# Tuning a minibinder against a YgaP-like membrane protein

The target is a bacterial inner membrane protein with a YgaP-like transmembrane domain: MVPETEARVEINTEEQINQRIRRELEARVCYYAQRIDEIDGRLEELDQEWDVERVLETNAGIAFLLGVTLGAIRGKWYLLSGVVAAFLIQHAVQGWCPPVSIFRRLGVRTSAEINHERFALKALRGDFANVHMDGDQSTEQRARRAIEAADAFL

The starting design is an 84-residue minibinder: GVVEAVEGIIDFMKRIFPPKDPLARRILEKVKEKVREKLEKGEPSDEELFNVFGYTLAFNLAIQTEEETRKKILEALEKAIEAQ

Backbone model:
């Protein structure tokens, strides 16, 4: 069965690792609930954090290039590039391949997990307070304020 | 040649992820030195090619991880290189 797009990696991750990531998220959000003035700096850190997909893609690209390069010395090493391509296909279809297990144990988060922290911090900062502050605003104005509040880069 | 190609891959990653700390910079140079040693010797074994692959990928992975994990990976990598 193909898992939901947003839960593909998490469903295939060992539950203890997912629970650690969740506990760390909760601890950080609690920490920043008392330090609202530091939230902007943390959001910048989150903007620079690589999700598991980006880490996988980069490492696969490097492994592929190494496989081609070493294959020029000894042809059996071209097979390494083939295996990397197969892992990428597996990940695209199933949301997981063997290297992902290593990345997850190292603490690499999904984009959903990173966004979960980002929007929790934006909520603490008050970004969503203005969506409902004006009782007589038009539907268009409310929709625009909601869209702006949810902007990941503000 | 092949040595330059592998070193080019390593240097490309360094430009994208410049190492901020002395440990990462030191290990980067050790990886490049070991890669050159293994690949310039004429007839590298499959084990030596696997080690070149492993050192390069382990370094790249380390610089993509958070500081505590990066330090552990880099220290393990240094020990593996010195054992060779």
């Amino acid at each position: 069965m193909v898992p939901e797009t947003e839960a593909r990696v998490e469903i295939n991750t060992e539950e203890q690792i997912n629970q650690r990531i969740r506990r760390e998220l909760e601890a950080r959000v609690c920490y920043y609930a008392q330090r609202i003035d530091e939230i902007d700096g943390r959001l910048e850190e989150l903007d620079q954090e690589w999700d598991v997909e980006r880490v996988l893609e980069t490492n696969a690209g490097i492994a592929f290039l190494l496989g081609v390069t070493l294959g020029a010395i000894r042809g059996k090493w071209y097979l390494l590039s083939g295996v990397v391509a197969a892992f990428l296909i597996q990940h695209a279809v199933q949301g997981w391949c063997p290297p992902v297990s290593i990345f997850r144990r190292l603490g690499v988060r999904t984009s959903a997990e990173i966004n979960h922290e980002r929007f929790a911090l934006k909520a603490l900062r008050g970004d969503f307070a203005n969506v409902h502050m004006d009782g007589d605003q038009s539907t268009e104005q409310r929709a625009r304020r909601a869209i702006e509040a949810a902007d990941a880069f503000l | 040649g092949v040595v330059e190609a592998v070193e080019g891959i390593i240097d490309f990653m360094k430009r994208i992820f410049p190492p901020k700390d002395p440990l990462a910079r030191r290990i980067l140079e050790k990886v490049k030195e070991k890669v050159r040693e293994k690949l310039e010797k004429g007839e590298p074994s499959d084990e030596e090619l696997f080690n070149v692959f492993g050192y390069t990928l382990a370094f790249n992975l380390a610089i993509q991880t958070e500081e505590e994990t990066r330090k552990k990976i880099l220290e393990a990598l240094e020990k593996a290189i010195e054992a060779q």

The site is mostly helical and greasy. Target residues I62, L65, L66, I73, W77 and L80 form a hydrophobic surface, with positively charged R74 and K76 toward one end. Toward the other lie the target's polar N59 and its bulky W50, F103 and L106. The binder meets this surface mainly with helices 1 and 3.

All structures here are computed, and every verdict on binding is a prediction from scoring a modeled interface, not a measurement. Each mutant is made from the best design so far and compared with it.

## 1. L39K

L39K, in binder helix 2, ranks worse than the start. The leucine only grazes target I73, and lysine finds no lasting partner. Several hydrophobic contacts disappear elsewhere, including that of binder L49 with target I73, so the cost may be indirect.

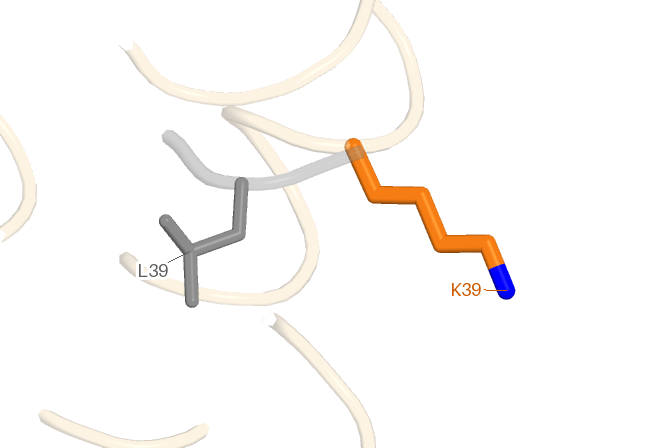
L39K with the old binder laid onto the new pose, old side chain gray and new one orange; target residues, blue in close-ups, are too distant to draw here. Only one of the repeated predictions is pictured each time, with dashes for its possible hydrogen bonds; a bond that most other predictions lack is treated as absent in the text.

## 2. D46Y + L57Y

Placing two tyrosines in helix 3, D46Y + L57Y, scores far below the start. Binder D46 normally forms salt bridges with target R74 and K76 and a hydrogen bond to target W77, while binder L57 rests against target I62. The mutant cannot be placed reliably on the target. Lost charge, added bulk or both could be responsible.

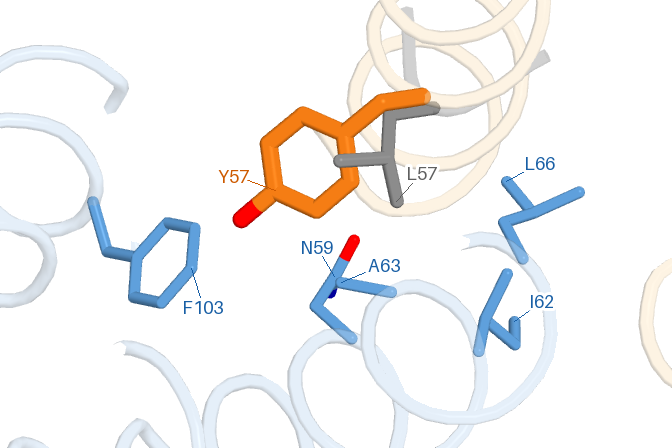
L57Y beside target N59, I62, A63, L66 and F103.

## 3. S45W + L57M

With S45W + L57M, predicted affinity falls sharply. In the start, the binder's loop residue S45 just brushes target R74, and its L57 meets target I62. The mutant has no dependable binding geometry, and this pair alone cannot tell us which mutation is at fault.

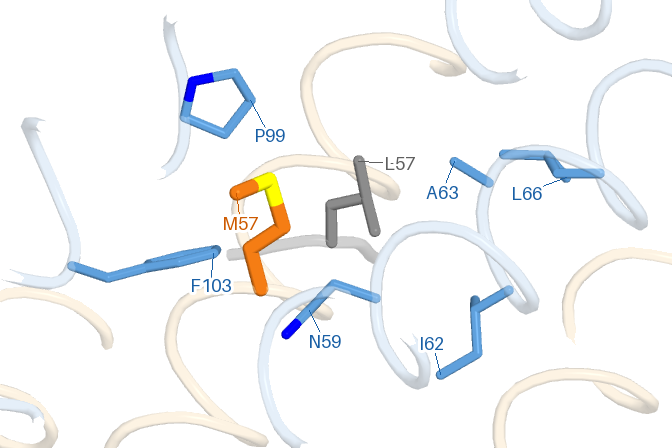
L57M in the double mutant, with target N59, I62, A63, L66, P99 and F103.

## 4. L57M

L57M alone ranks better and becomes the best design so far. Where leucine reaches only target I62, methionine lies against target N59, I62, A63 and L66. Its longer, flexible side chain probably follows this helix surface more closely. The result also points to S45W as the problem in the previous pair.

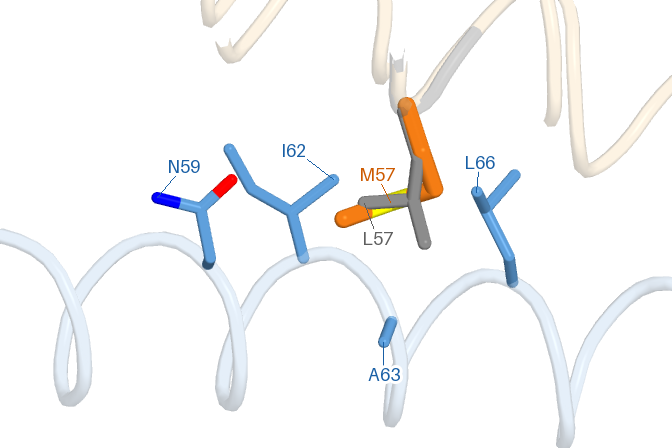
L57M among target N59, I62, A63 and L66.

## 5. M57R

M57R is predicted to weaken binding, so methionine stays. Arginine forms a hydrogen bond to target N59 and still reaches target L66, but gives up the packing against target I62 and A63. A new polar bond apparently does not repay placing a charge on this largely nonpolar patch.

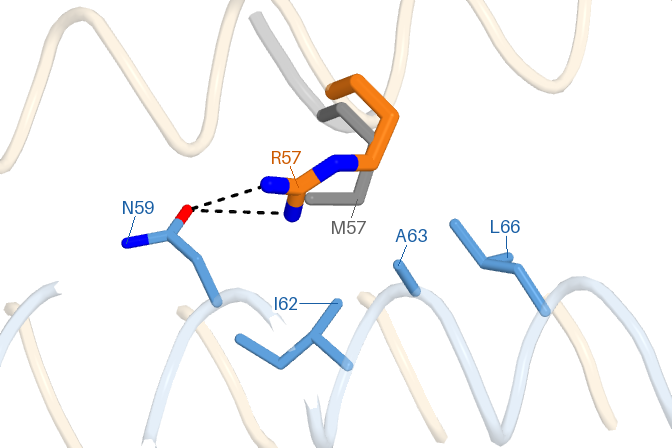
M57R facing target N59, I62, A63 and L66.

## 6. M13F + L49Q

M13F + L49Q scores below the L57M design. In helix 1, phenylalanine contacts target I62 just as methionine does. In helix 3, binder L49 nestles against target I73, R74 and W77, whereas glutamine keeps only W77, adding a hydrogen bond to it. The backbone hydrogen bond from binder P44 to target R74 also goes. These losses suggest L49Q is the costlier mutation, though it is not tested alone.

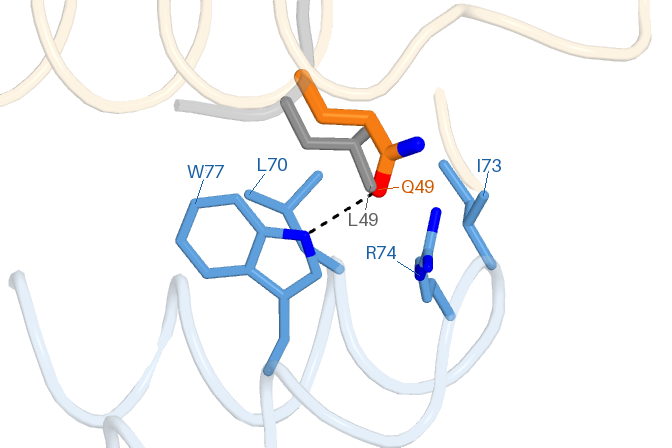
L49Q near target L70, I73, R74 and W77.

## 7. L49Y

L49Y is predicted to be strongly deleterious. Tyrosine retains target R74 and W77 but trades target I73 for L70. Nearby, binder P44 loses target I73, and binder D46 loses its hydrogen bond to target W77. Together with the glutamine result, this suggests a spot suited to a medium-sized, wholly nonpolar side chain.

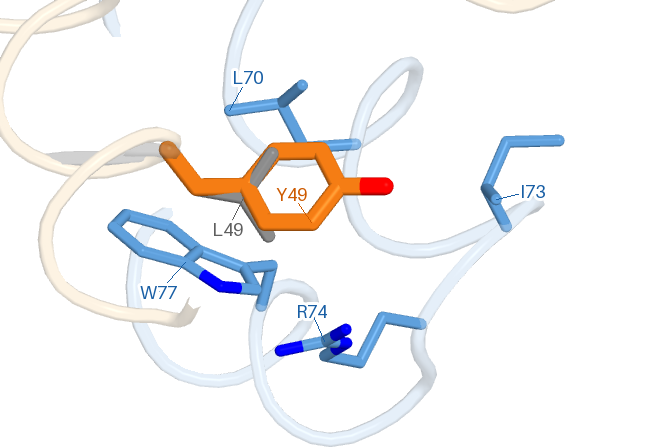
L49Y with target L70, I73, R74 and W77.

## 8. V6M

V6M, in helix 1, is predicted to be neutral and is not kept. Valine touches target T69, and methionine extends to target L66 as well. Meanwhile, binder D46 and F50 lose contacts with target W77, so gains and losses may cancel.

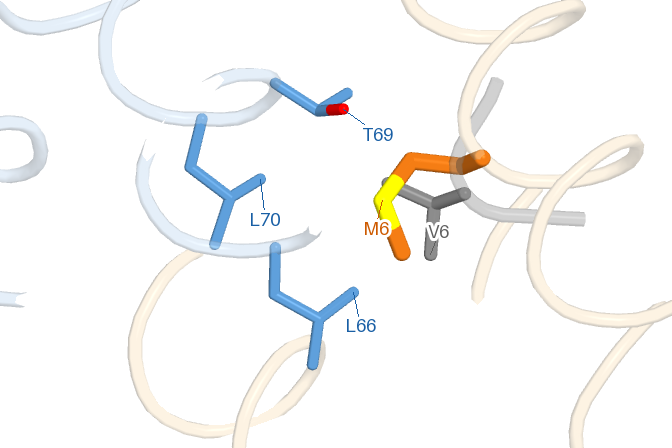
V6M alongside target L66, T69 and L70.

## 9. M13R + D46T

Predicted affinity falls steeply for M13R + D46T. Arginine puts a charge where binder M13 meets hydrophobic target I62, and threonine removes the charge that pairs with target R74 and K76. No trustworthy model of the complex emerges. Both mutants that replace binder D46 fare very poorly, but each carries a second mutation.

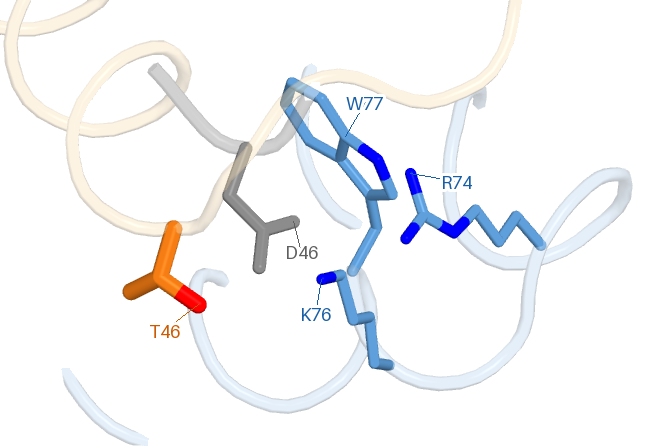
D46T next to target R74, K76 and W77.

## 10. V2H + M57L

V2H + M57L scores about level with the L57M design, which remains the best design so far. Back as leucine, binder position 57 again reaches only target I62. Histidine, near the start of helix 1, keeps valine's contact with target I73 and adds target A72, while binder A5, V6 and I9 also gain packing. Those additions may offset the loss of methionine.

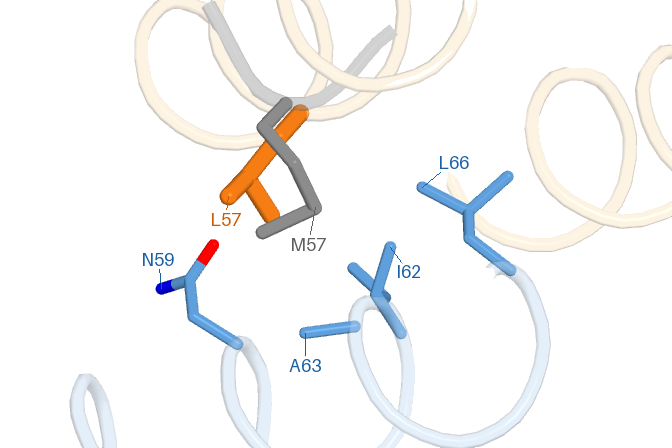
M57L against target N59, I62, A63 and L66.

## 11. F17K

F17K, in the loop after helix 1, is predicted to strengthen binding and is carried forward with L57M. Lysine leans on target W50, as phenylalanine did. Binder M13 shifts from target I62 to W50, binder Q64 also reaches that tryptophan, and binder F12 takes up target I62. Lysine's long chain can lie comfortably along an aromatic ring, but the benefit may come from this wider rearrangement.

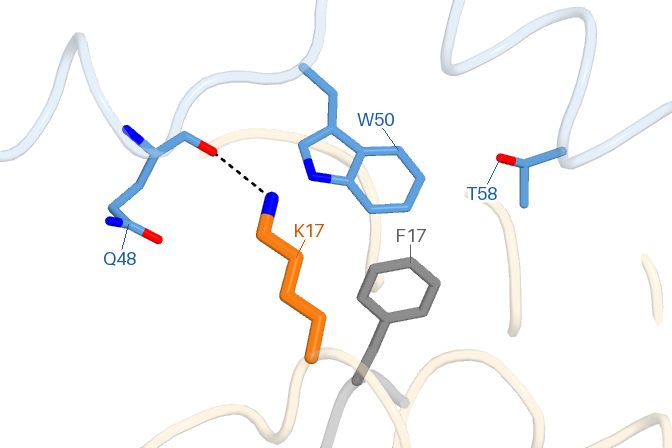
F17K with target Q48, W50 and T58.

## 12. E48D + T65L

Adding E48D + T65L ranks better, and both mutations join the best design so far. Neither glutamate nor aspartate at binder position 48, in helix 3, holds a stable contact with the target. In the loop after that helix, threonine only skims target V108, whereas leucine settles against target L106. This hydrophobic contact is a plausible source of the gain, although the pair is never separated.

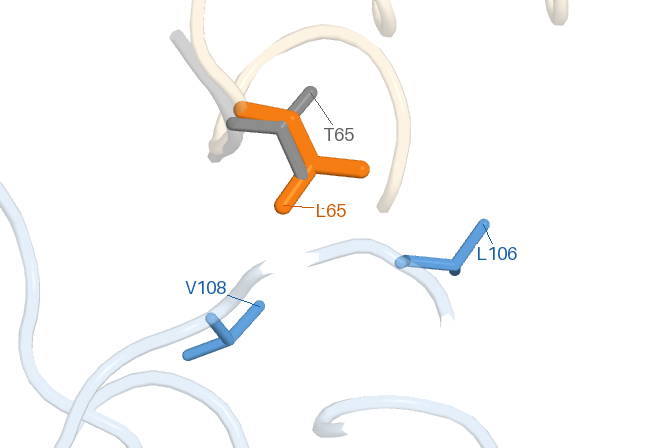
T65L beside target L106 and V108.

## 13. V2A

V2A leaves predicted affinity essentially unchanged, and valine stays. Alanine still reaches target I73, so a small side chain seems sufficient at this end of helix 1.

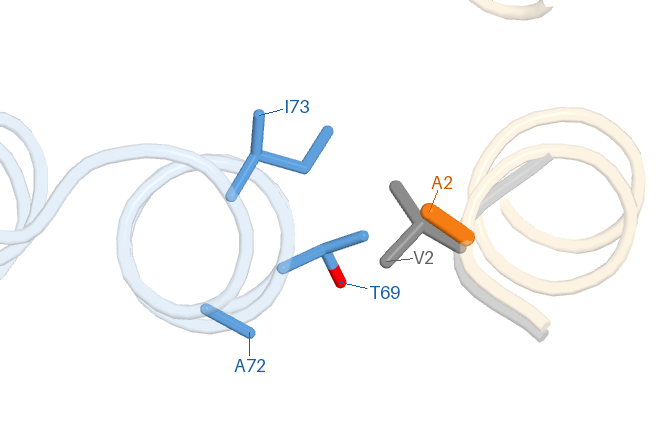
V2A near target T69, A72 and I73.

## 14. Q64M

Q64M, at the end of helix 3, ranks about the same and is set aside. Glutamine touches target W50 and forms a hydrogen bond to target N59. Methionine gives up that bond but spreads across target W50, V55, T58 and N59, in what looks like an even trade.

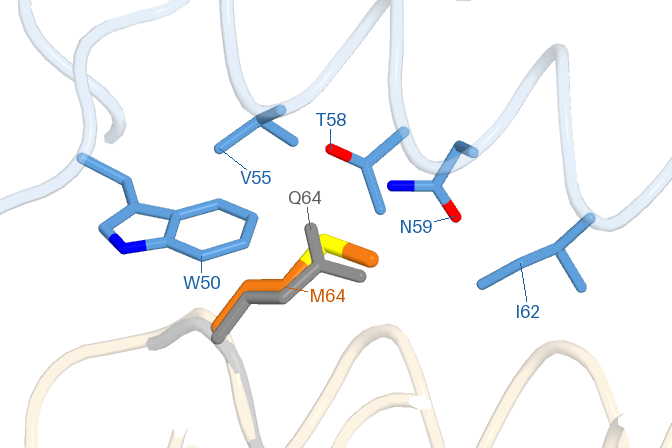
Q64M among target W50, V55, T58, N59 and I62.

## 15. E43S

E43S, in the loop before helix 3, is predicted to be neutral and is not adopted. Glutamate makes only glancing contact with target R74, and serine has no regular partner. Simply being near the arginine appears to earn the negative charge little.

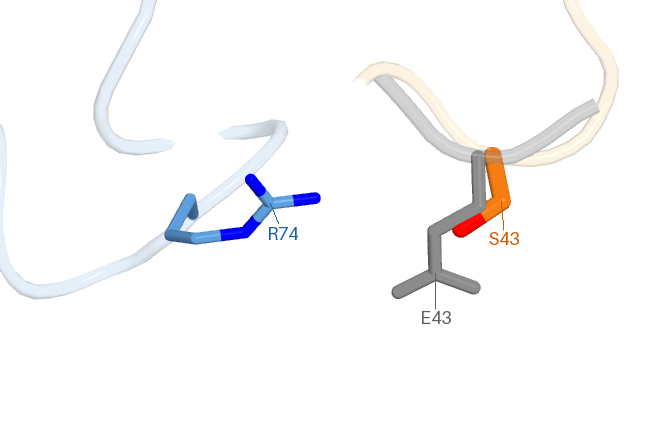
E43S and target R74.

## 16. E43V

E43V scores on a par with the best design so far, which is retained. Valine, like glutamate, hardly reaches target R74. Acidic, polar and hydrophobic residues all fare alike here, as expected for a position on the fringe of the interface.

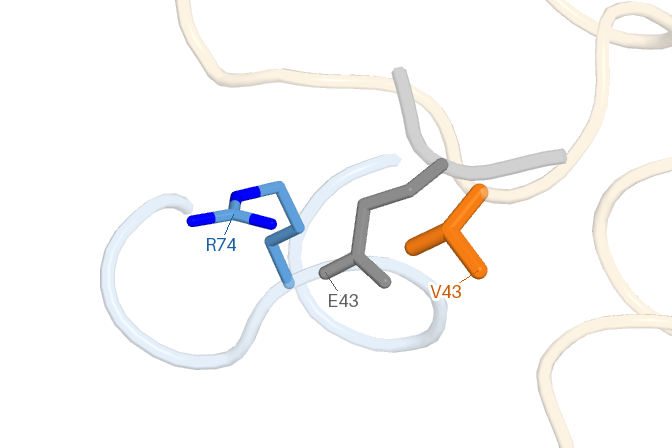
E43V and target R74.

## The resulting design

The best design overall carries F17K + E48D + L57M + T65L and ranks far better than the start, with a confidently modeled interface.

Its sequence is: GVVEAVEGIIDFMKRIKPPKDPLARRILEKVKEKVREKLEKGEPSDEDLFNVFGYTMAFNLAIQLEEETRKKILEALEKAIEAQ

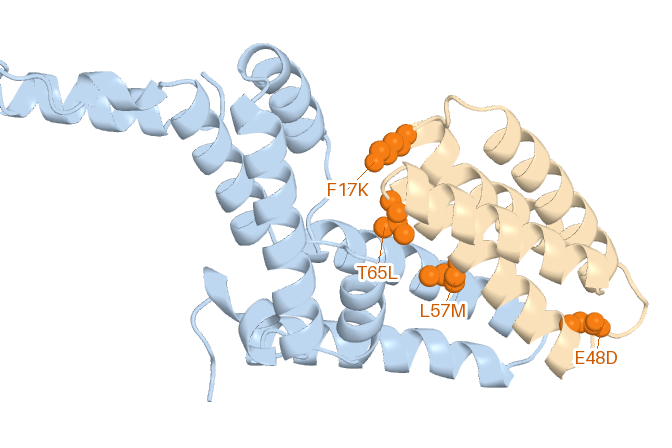
The whole final complex, with the target pale blue, the binder pale orange and side chains that differ from the start as orange spheres.

## What this target wants from a binder

The predictions favor a well-fitted hydrophobic face on binder helix 3. That means leucine at 49 against target I73, R74 and W77, and flexible methionine at 57 across target N59, I62, A63 and L66. Between them, binder F53, never varied here, covers target L66, W77 and L80. From helix 1, binder I9 and F12 add further nonpolar packing.

At one end of this face, the models favor keeping binder D46 opposite the target's basic R74 and K76, though that evidence comes from double mutants. At the other, they favor lysine at binder position 17 beside target W50, and probably leucine at binder position 65 against target L106. Binder positions 2, 6, 43 and 64 tolerate the alternatives tried.

The predictions argue against lysine at binder position 39, tyrosine at 49, arginine at 57 and, by inference, tryptophan at 45. Glutamine at 49, tyrosine at 57 and arginine at 13 are also suspect, though seen only in pairs. Overall, the favored binder keeps its central side chains nonpolar and suitably sized, and places its charges at the ends of the interface.